# Shaping a minibinder against a Sphingomonadaceae DUF6438 protein

The target is a DUF6438 domain-containing protein from the bacterial family Sphingomonadaceae. The site is mostly loops, with a pair of phenylalanines in one stretch and a proline and an aspartate in another.

Target sequence, which may be one domain of the protein: MKLRSIAAVLPLLAAGCAMQPGAAPDTPVPIEREAVTYSTAPCFGFCPVYSVTMTPEGEGVFTGQRHVAATGERRFSVDRATAARFIEHLGAVKPVAGDRRIEMGSPDCGVAPTDMPSIDVRWDANTGAAPQSLHLYLGCRSDEANRVRAVLEAAPALLPIDAFVGKR

Starting binder, a helical design of 77 residues: YLERFLRRFKSEEEFKDYRYERFEDDEEVMREYERERDEFLEKYEEDFEDGNGEEGLRKFQQFKRRFFLKKLEEELR

The predicted pose of the binder on its target:
């Protein structure tokens, strides 16, 4: 048990890695580590409803809700390269800042067929930065919606979750 | 029969709620619906291009109404 968590009077020396002498050469700062959660929403139909969270370390959590082969939580692991590919792939549609919604009524969707599913992506940084999100209603048919849909629909195949999702 | 049934619905929204209640868990009906829906959307793709889908949406609502009325008629036989 450590008293450090509450009593902040620890000697300054415990924090230093020998108090880097002078200005150290710039070492690459580790890239911000973001966990990404990919979620499908209900539709009118038998579309699968689930979410999957992938960490940059390769830890995955699948949560099946409806019309999936595996309901509830299923934990899995992938190597770091697989996690990086998934996260980088979804990075192509990450908003510059904040939240983005492409949905019925928005300028990049307009009037669209109803009863289609939606996909949501959430980026959670472990640095305390505000999370970001993207929402796409899959019925939207603009050029931008089509680009985003292509990225989102290709993402599940990058993870070993087919057995959890089941037949389509 | 079907005419009397249809008078129950005062709006398209009320009929939408009814079909969710009746059919959402019927795998055979819903998979047939999904197939026919996808064929419809492919056939009328131009009516939805670039988000200008008012006519496409009107046709789609008519397609959905016809599909589920057909299924209800089959049940009432």

Binder helices 2 to 4 lie against target Phe44 to Phe46 and Val111 to Met116. Every structure and binding outcome here is a computer prediction, not a measurement. A script picks the replacements, and each mutant is built on and compared with the best design so far, which I call the reference.

## Along the target's loops

L41E replaces binder Leu41, which rests against target Pro113 and Met116. When it comes to this replacement, predicted binding gets worse. The mutant has no reliable docked arrangement, so its contacts are unknown. My inference is that a carboxylate is costly to bury between two nonpolar side chains.

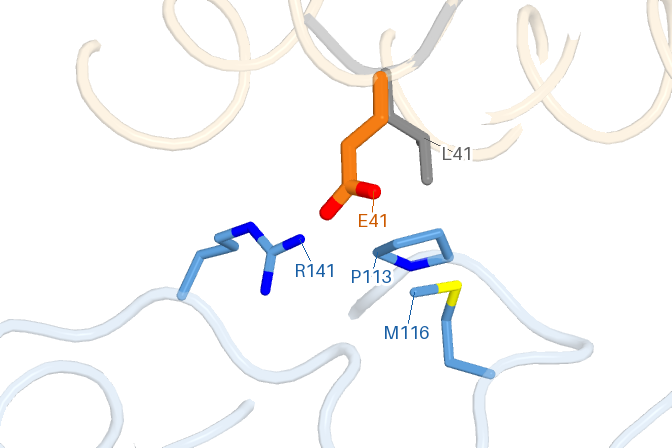
L41E overlaid on the reference pose near target Pro113, Met116 and Arg141, with the old side chain gray, the new one orange and target residues blue. Throughout, dashed lines are the polar contacts of just the one model drawn; the text counts only contacts that most of the models share.

Y20F+G53R changes binder Tyr20, which leans on target Phe44, and binder Gly53, which only grazes target Val111. For modelled binding, the pair is harmful, and the complex cannot be placed with confidence. Arginine may crowd a spot that glycine leaves open, but I can't separate that from the loss of the tyrosine hydroxyl.

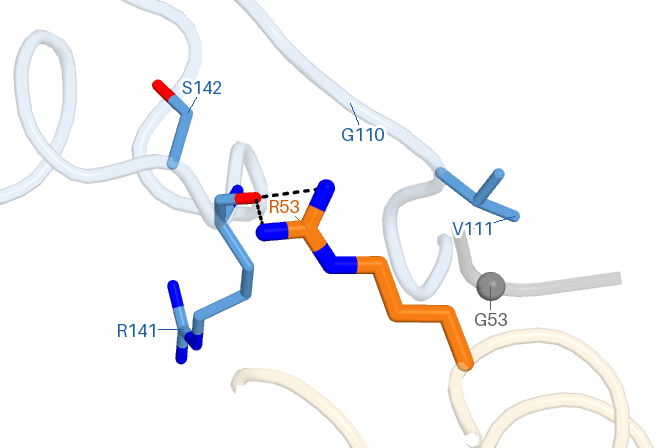
G53R near target Gly110, Val111, Arg141 and Ser142.

Y33F removes the hydroxyl from binder Tyr33, which packs against target Phe44 and hydrogen-bonds to target Asp115. Here's my read on the prediction: probably no real difference, so the reference stays. The ring still meets Phe44, while the hydrogen bond goes and binder Phe60 loses touch with target Thr114. The hydroxyl seems dispensable in this background.

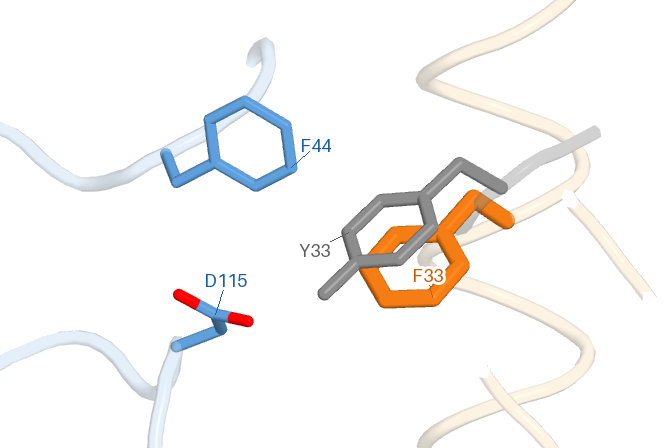
Y33F beside target Phe44 and Asp115.

Q61Y replaces binder Gln61, a helix 4 residue with no consistent target contact. Predicted binding gets better, and this mutant becomes the reference. Tyr61 has no consistent contact either, but binder Tyr33 now packs against target Asp115, and binder Leu57 against target Pro113. The effect looks indirect, perhaps a shift in how the helices sit.

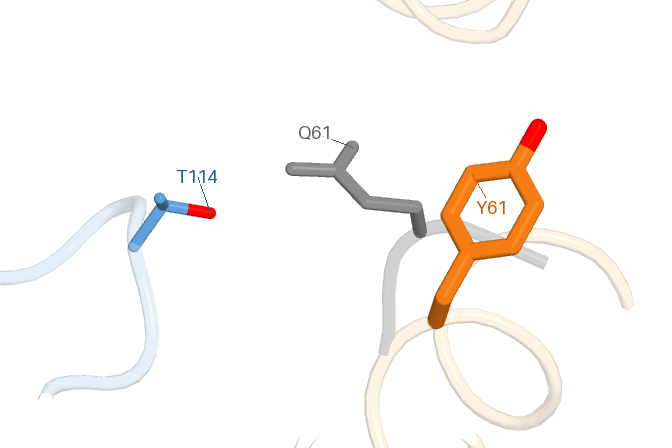
Q61Y with target Thr114.

D38V+F60K changes binder Asp38, which brushes target Met116, and binder Phe60, which covers target Pro113 and Thr114. For computed binding, this combination is very harmful, leaving no trustworthy pose. Trading a ring for a charge against proline is a plausible cause, though the valine could contribute too.

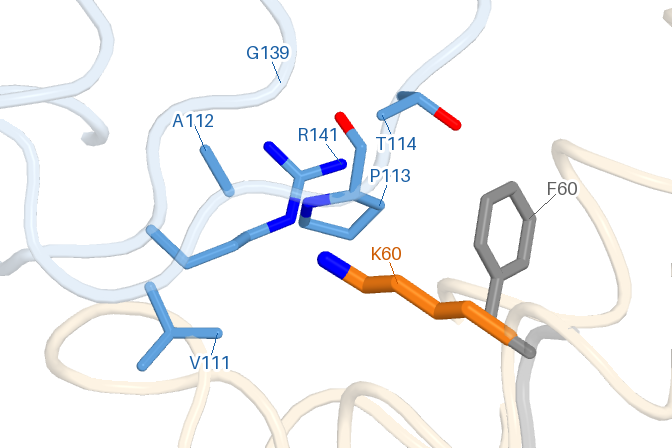
F60K overlaid on the reference pose near target Val111, Ala112, Pro113, Thr114 and Arg141.

## Helix 3 and the loop after it

E34M+E49R changes binder Glu34, which lies against target Gly45 and Phe46 and hydrogen-bonds to the Phe46 backbone, and binder Glu49, a loop residue just skimming target Asn146. My read on the prediction is a large gain in affinity, and both replacements join Q61Y in the reference.

Met34 gives up the hydrogen bond but keeps the packing and extends it to target Cys47. Arg49 lies along target Arg141 and forms a salt bridge with target Asp143. Elsewhere, binder Arg37 gains a hydrogen bond to the target Phe44 backbone and binder Arg31 reaches target Lys167, while binder Arg19 lets go of target Phe44 and Asp115. A flexible nonpolar chain on a nonpolar loop and a positive charge beside an aspartate both make sense, but neither can be credited alone.

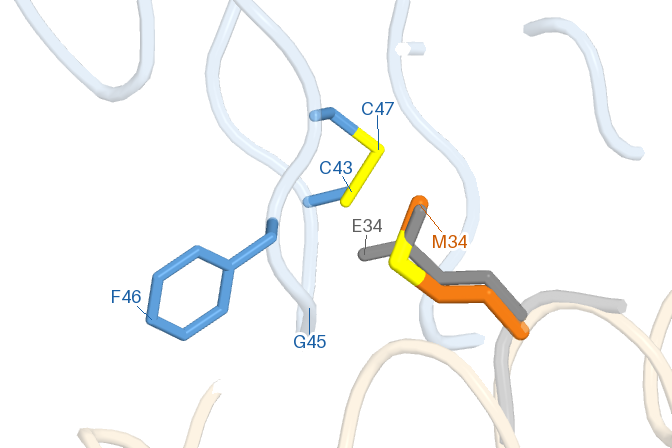
E34M beside target Cys43, Gly45, Phe46 and Cys47.

R31Y replaces binder Arg31, which touches target Phe46 and Lys167, putting two positive charges close together. When it comes to this swap, modelled binding gets worse. Tyr31 keeps both neighbours and removes the like-charge pairing, yet binder Arg37 loses its packing against target Asp115. The local contacts don't explain the decline, so apparent repulsion is a poor guide here.

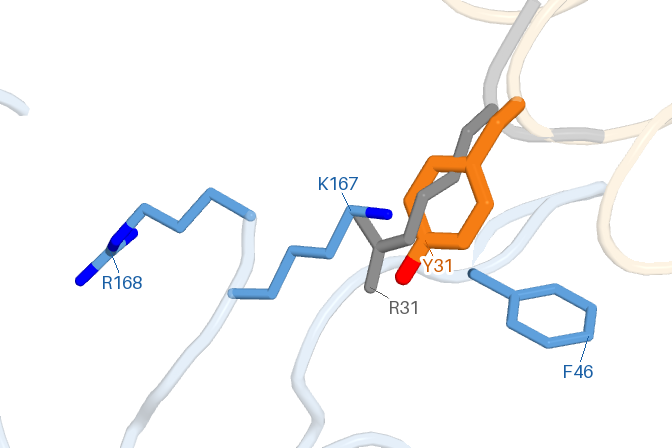
R31Y near target Phe46, Lys167 and Arg168.

R37Y+L57R changes binder Arg37, which hydrogen-bonds to the backbones of target Phe44 and Asp115 and packs against Asp115 and Met116, along with binder Leu57, which sits on target Val111. For predicted binding, the pair is severely harmful, and no dependable pose emerges. Tyrosine probably cannot bridge the two loops as arginine does, and a charge is a poor partner for valine. Either could be responsible.

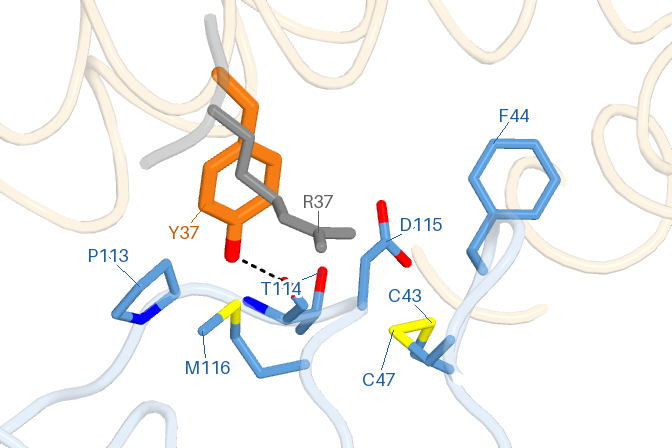
R37Y among target Phe44, Cys47, Pro113, Asp115 and Met116.

Y33A trims binder Tyr33, the ring against target Phe44 with its hydroxyl on target Asp115, down to a methyl group. My read on the prediction is a steep loss in affinity. Ala33 makes no lasting target contact, and binder Arg37 loses its backbone hydrogen bonds. Binder Arg19 returns to Phe44 and binder Lys64 bonds to target Thr114, without rescuing the result. Since phenylalanine was tolerated earlier, the ring is probably what matters.

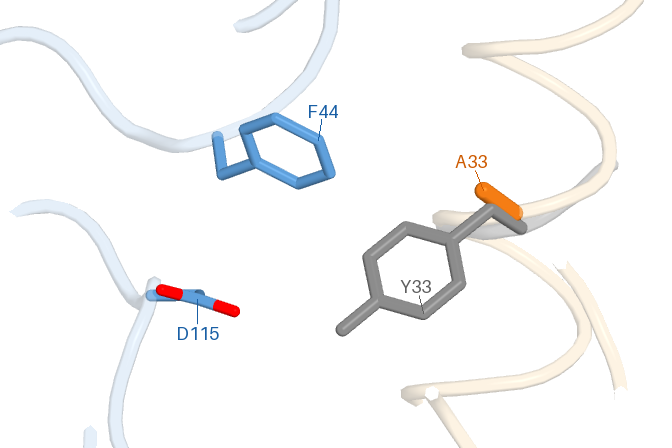
Y33A beside target Phe44 and Asp115.

## Around target Asp115 and Phe46

F60Y adds a hydroxyl to binder Phe60, which in this reference contacts target Pro113, Thr114 and Asp115. Computed binding gets worse. Tyr60 gains a hydrogen bond to the Thr114 backbone but no longer packs against Asp115. Binder Arg37, Phe48 and Arg49 also lose packing with target Asp115, Ala112 and Arg141, respectively. Making room for the hydroxyl may cost more than the bond returns.

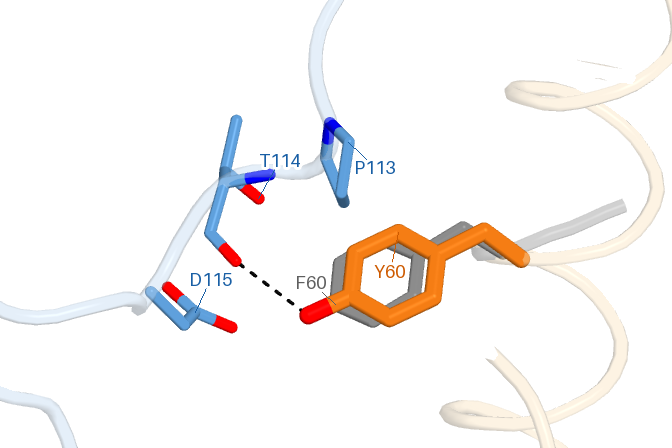
F60Y beside target Pro113, Thr114 and Asp115.

E27D+Y33F shortens binder Glu27, which touches target Phe46, and again strips binder Tyr33, next to target Phe44, of its bond to target Asp115. For modelled binding, the pair is very harmful. Both new residues still reach their phenylalanines, but binder Met30 slips off Phe46 and binder Arg31 leaves target Lys167. It is tempting to blame aspartate, which favors helices less than glutamate does. However, Y33F was neutral in an older reference, and the hydroxyl could matter more now.

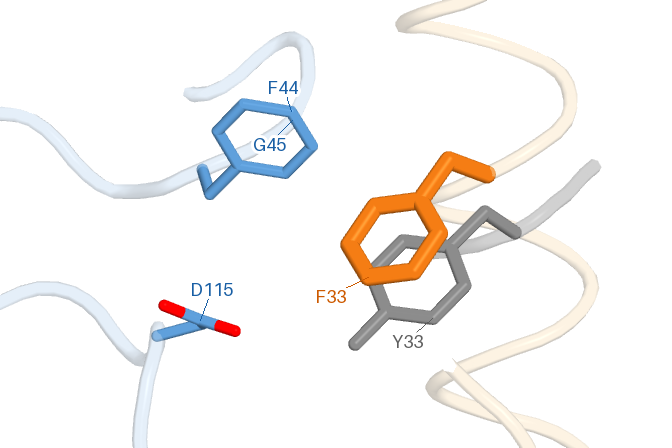
Y33F near target Phe44, Gly45 and Asp115.

R37K keeps the positive charge of binder Arg37, the link between the target Phe44 and Asp115 backbones and a neighbour of target Met116. My read on the prediction: probably a loss in affinity. Lys37 retains only the Met116 contact, and binder Phe60 comes away from Asp115. Charge alone seems insufficient, likely because arginine's broad guanidinium group can donate hydrogen bonds to both loops at once.

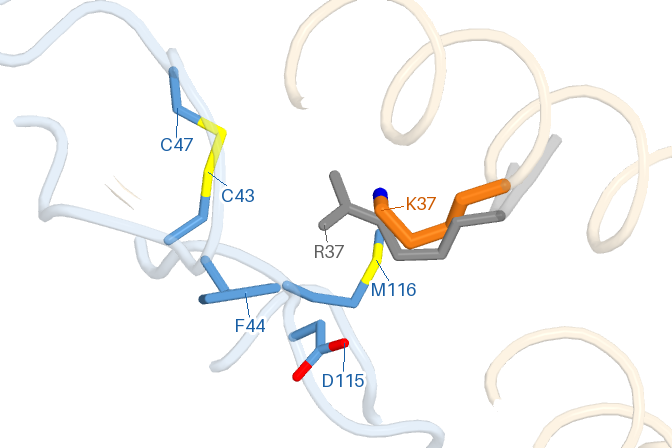
R37K among target Cys43, Phe44, Cys47, Asp115 and Met116.

R31Q puts a neutral amide in place of binder Arg31, beside target Phe46 and Lys167. When it comes to this replacement, predicted binding gets much worse. Gln31 only skims target Phe46 and Arg168. Binder Arg37 loses its bond to the target Phe44 backbone, and both it and binder Phe60 lose packing against target Asp115. With tyrosine costing less, I suspect this position needs enough size to cover Phe46.

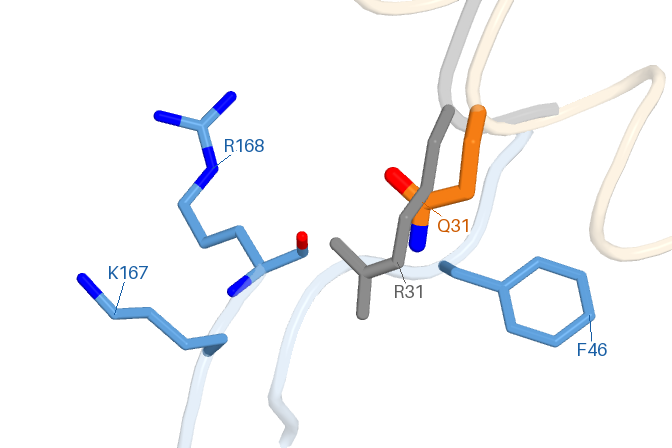
R31Q near target Phe46, Lys167 and Arg168.

## The target's nonpolar patches

M34W+R49N changes binder Met34, nestled against target Gly45, Phe46 and Cys47, and binder Arg49, which meets target Arg141 and pairs with Asp143. For computed binding, the combination is strongly harmful, and the docking becomes uncertain. Tryptophan may be too bulky for the loop, and asparagine cannot form the salt bridge, but their shares are unknown.

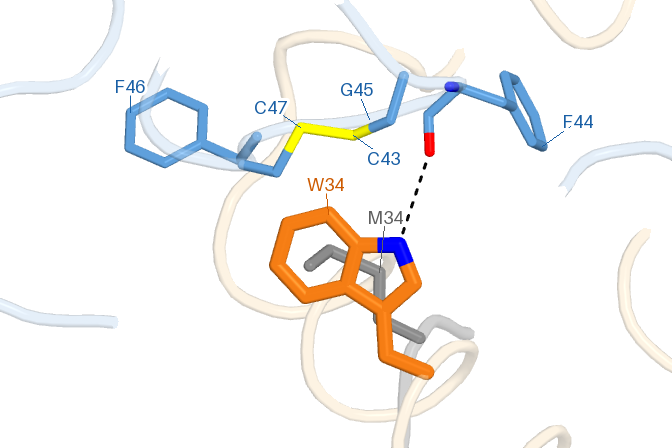
M34W near target Cys43, Phe44, Gly45, Phe46 and Cys47.

F60L puts a smaller hydrophobic residue at binder Phe60, which spans target Pro113 to Asp115. Here's my read on the prediction: probably weaker binding. Leu60 reaches only Pro113, while binder Arg37 loses its bond to the target Phe44 backbone and its packing against Asp115. Together with F60Y, this suggests a space that suits a flat, unsubstituted ring.

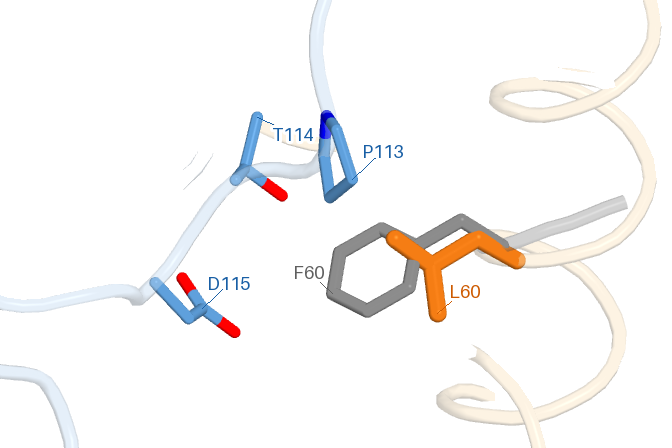
F60L beside target Pro113, Thr114 and Asp115.

M30I+F60L repeats that replacement over target Pro113 to Asp115 and also changes binder Met30, which lies across target Phe44, Gly45 and Phe46. Modelled binding gets far worse, with no convincing pose. The drop exceeds that of F60L alone, so isoleucine appears to add a cost, at least in this pairing. Its branched chain may follow the loop less well than methionine.

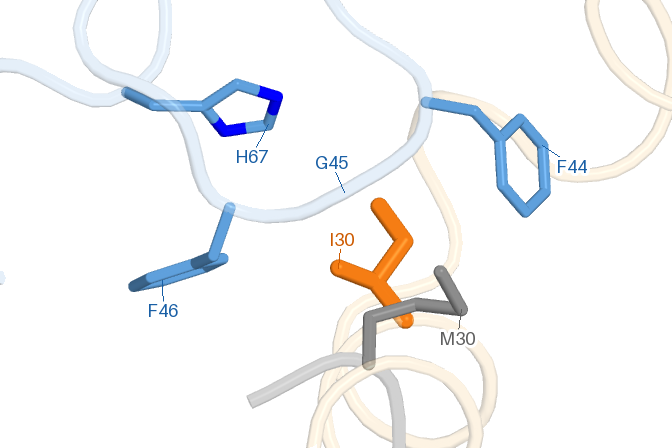
M30I near target Phe44, Gly45, Phe46 and His67.

Y20E places an acid at binder Tyr20, the helix 2 residue leaning on target Phe44. For predicted binding, it is beneficial, and the mutant becomes the reference. Glu20 still rests against Phe44, and no other contact changes, so the contacts don't explain the gain. A ring is apparently unnecessary here.

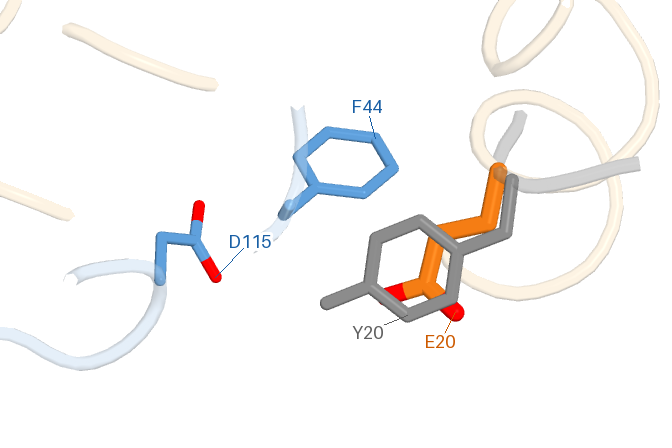
Y20E near target Phe44 and Asp115.

## What this target wants

The best design overall carries Y20E+E34M+E49R+Q61Y. Its interface is modelled with confidence, and it is predicted to bind far better than the start.

Its sequence: YLERFLRRFKSEEEFKDYREERFEDDEEVMREYMRERDEFLEKYEEDFRDGNGEEGLRKFYQFKRRFFLKKLEEELR

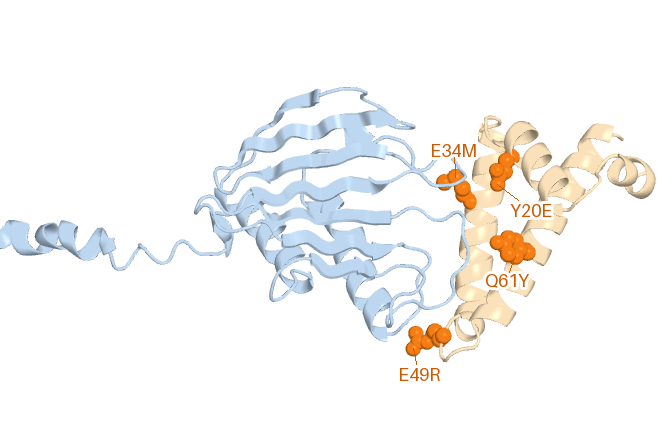
The whole final complex, with the target pale blue, the binder pale orange and side chains that differ from the start as orange spheres.

Against target Phe44 to Cys47, the predictions favor an aromatic ring at binder position 33 and arginine at 31. They also favor keeping Glu27, Met30 and Met34, though the evidence for those comes from paired replacements. Binder position 37 wants arginine to link the target Phe44 and Asp115 backbones.

Along target Val111 to Met116, they favor phenylalanine at binder position 60 and leucine at 41, and more tentatively at 57. Binder Phe48 and Lys64 also sit on this loop but are untested. Binder Arg49 supplies a positive partner for target Asp143, with its benefit inseparable from that of Met34. Binder Glu20 and Tyr61 are favored for less obvious reasons.

The predictions argue against adding charge over target Pro113, shrinking the binder's rings at 33 or 60, and treating lysine as a stand-in for Arg37. An extra hydrogen bond or the removal of a like-charge pair is no sure gain either, especially when the surrounding packing loosens.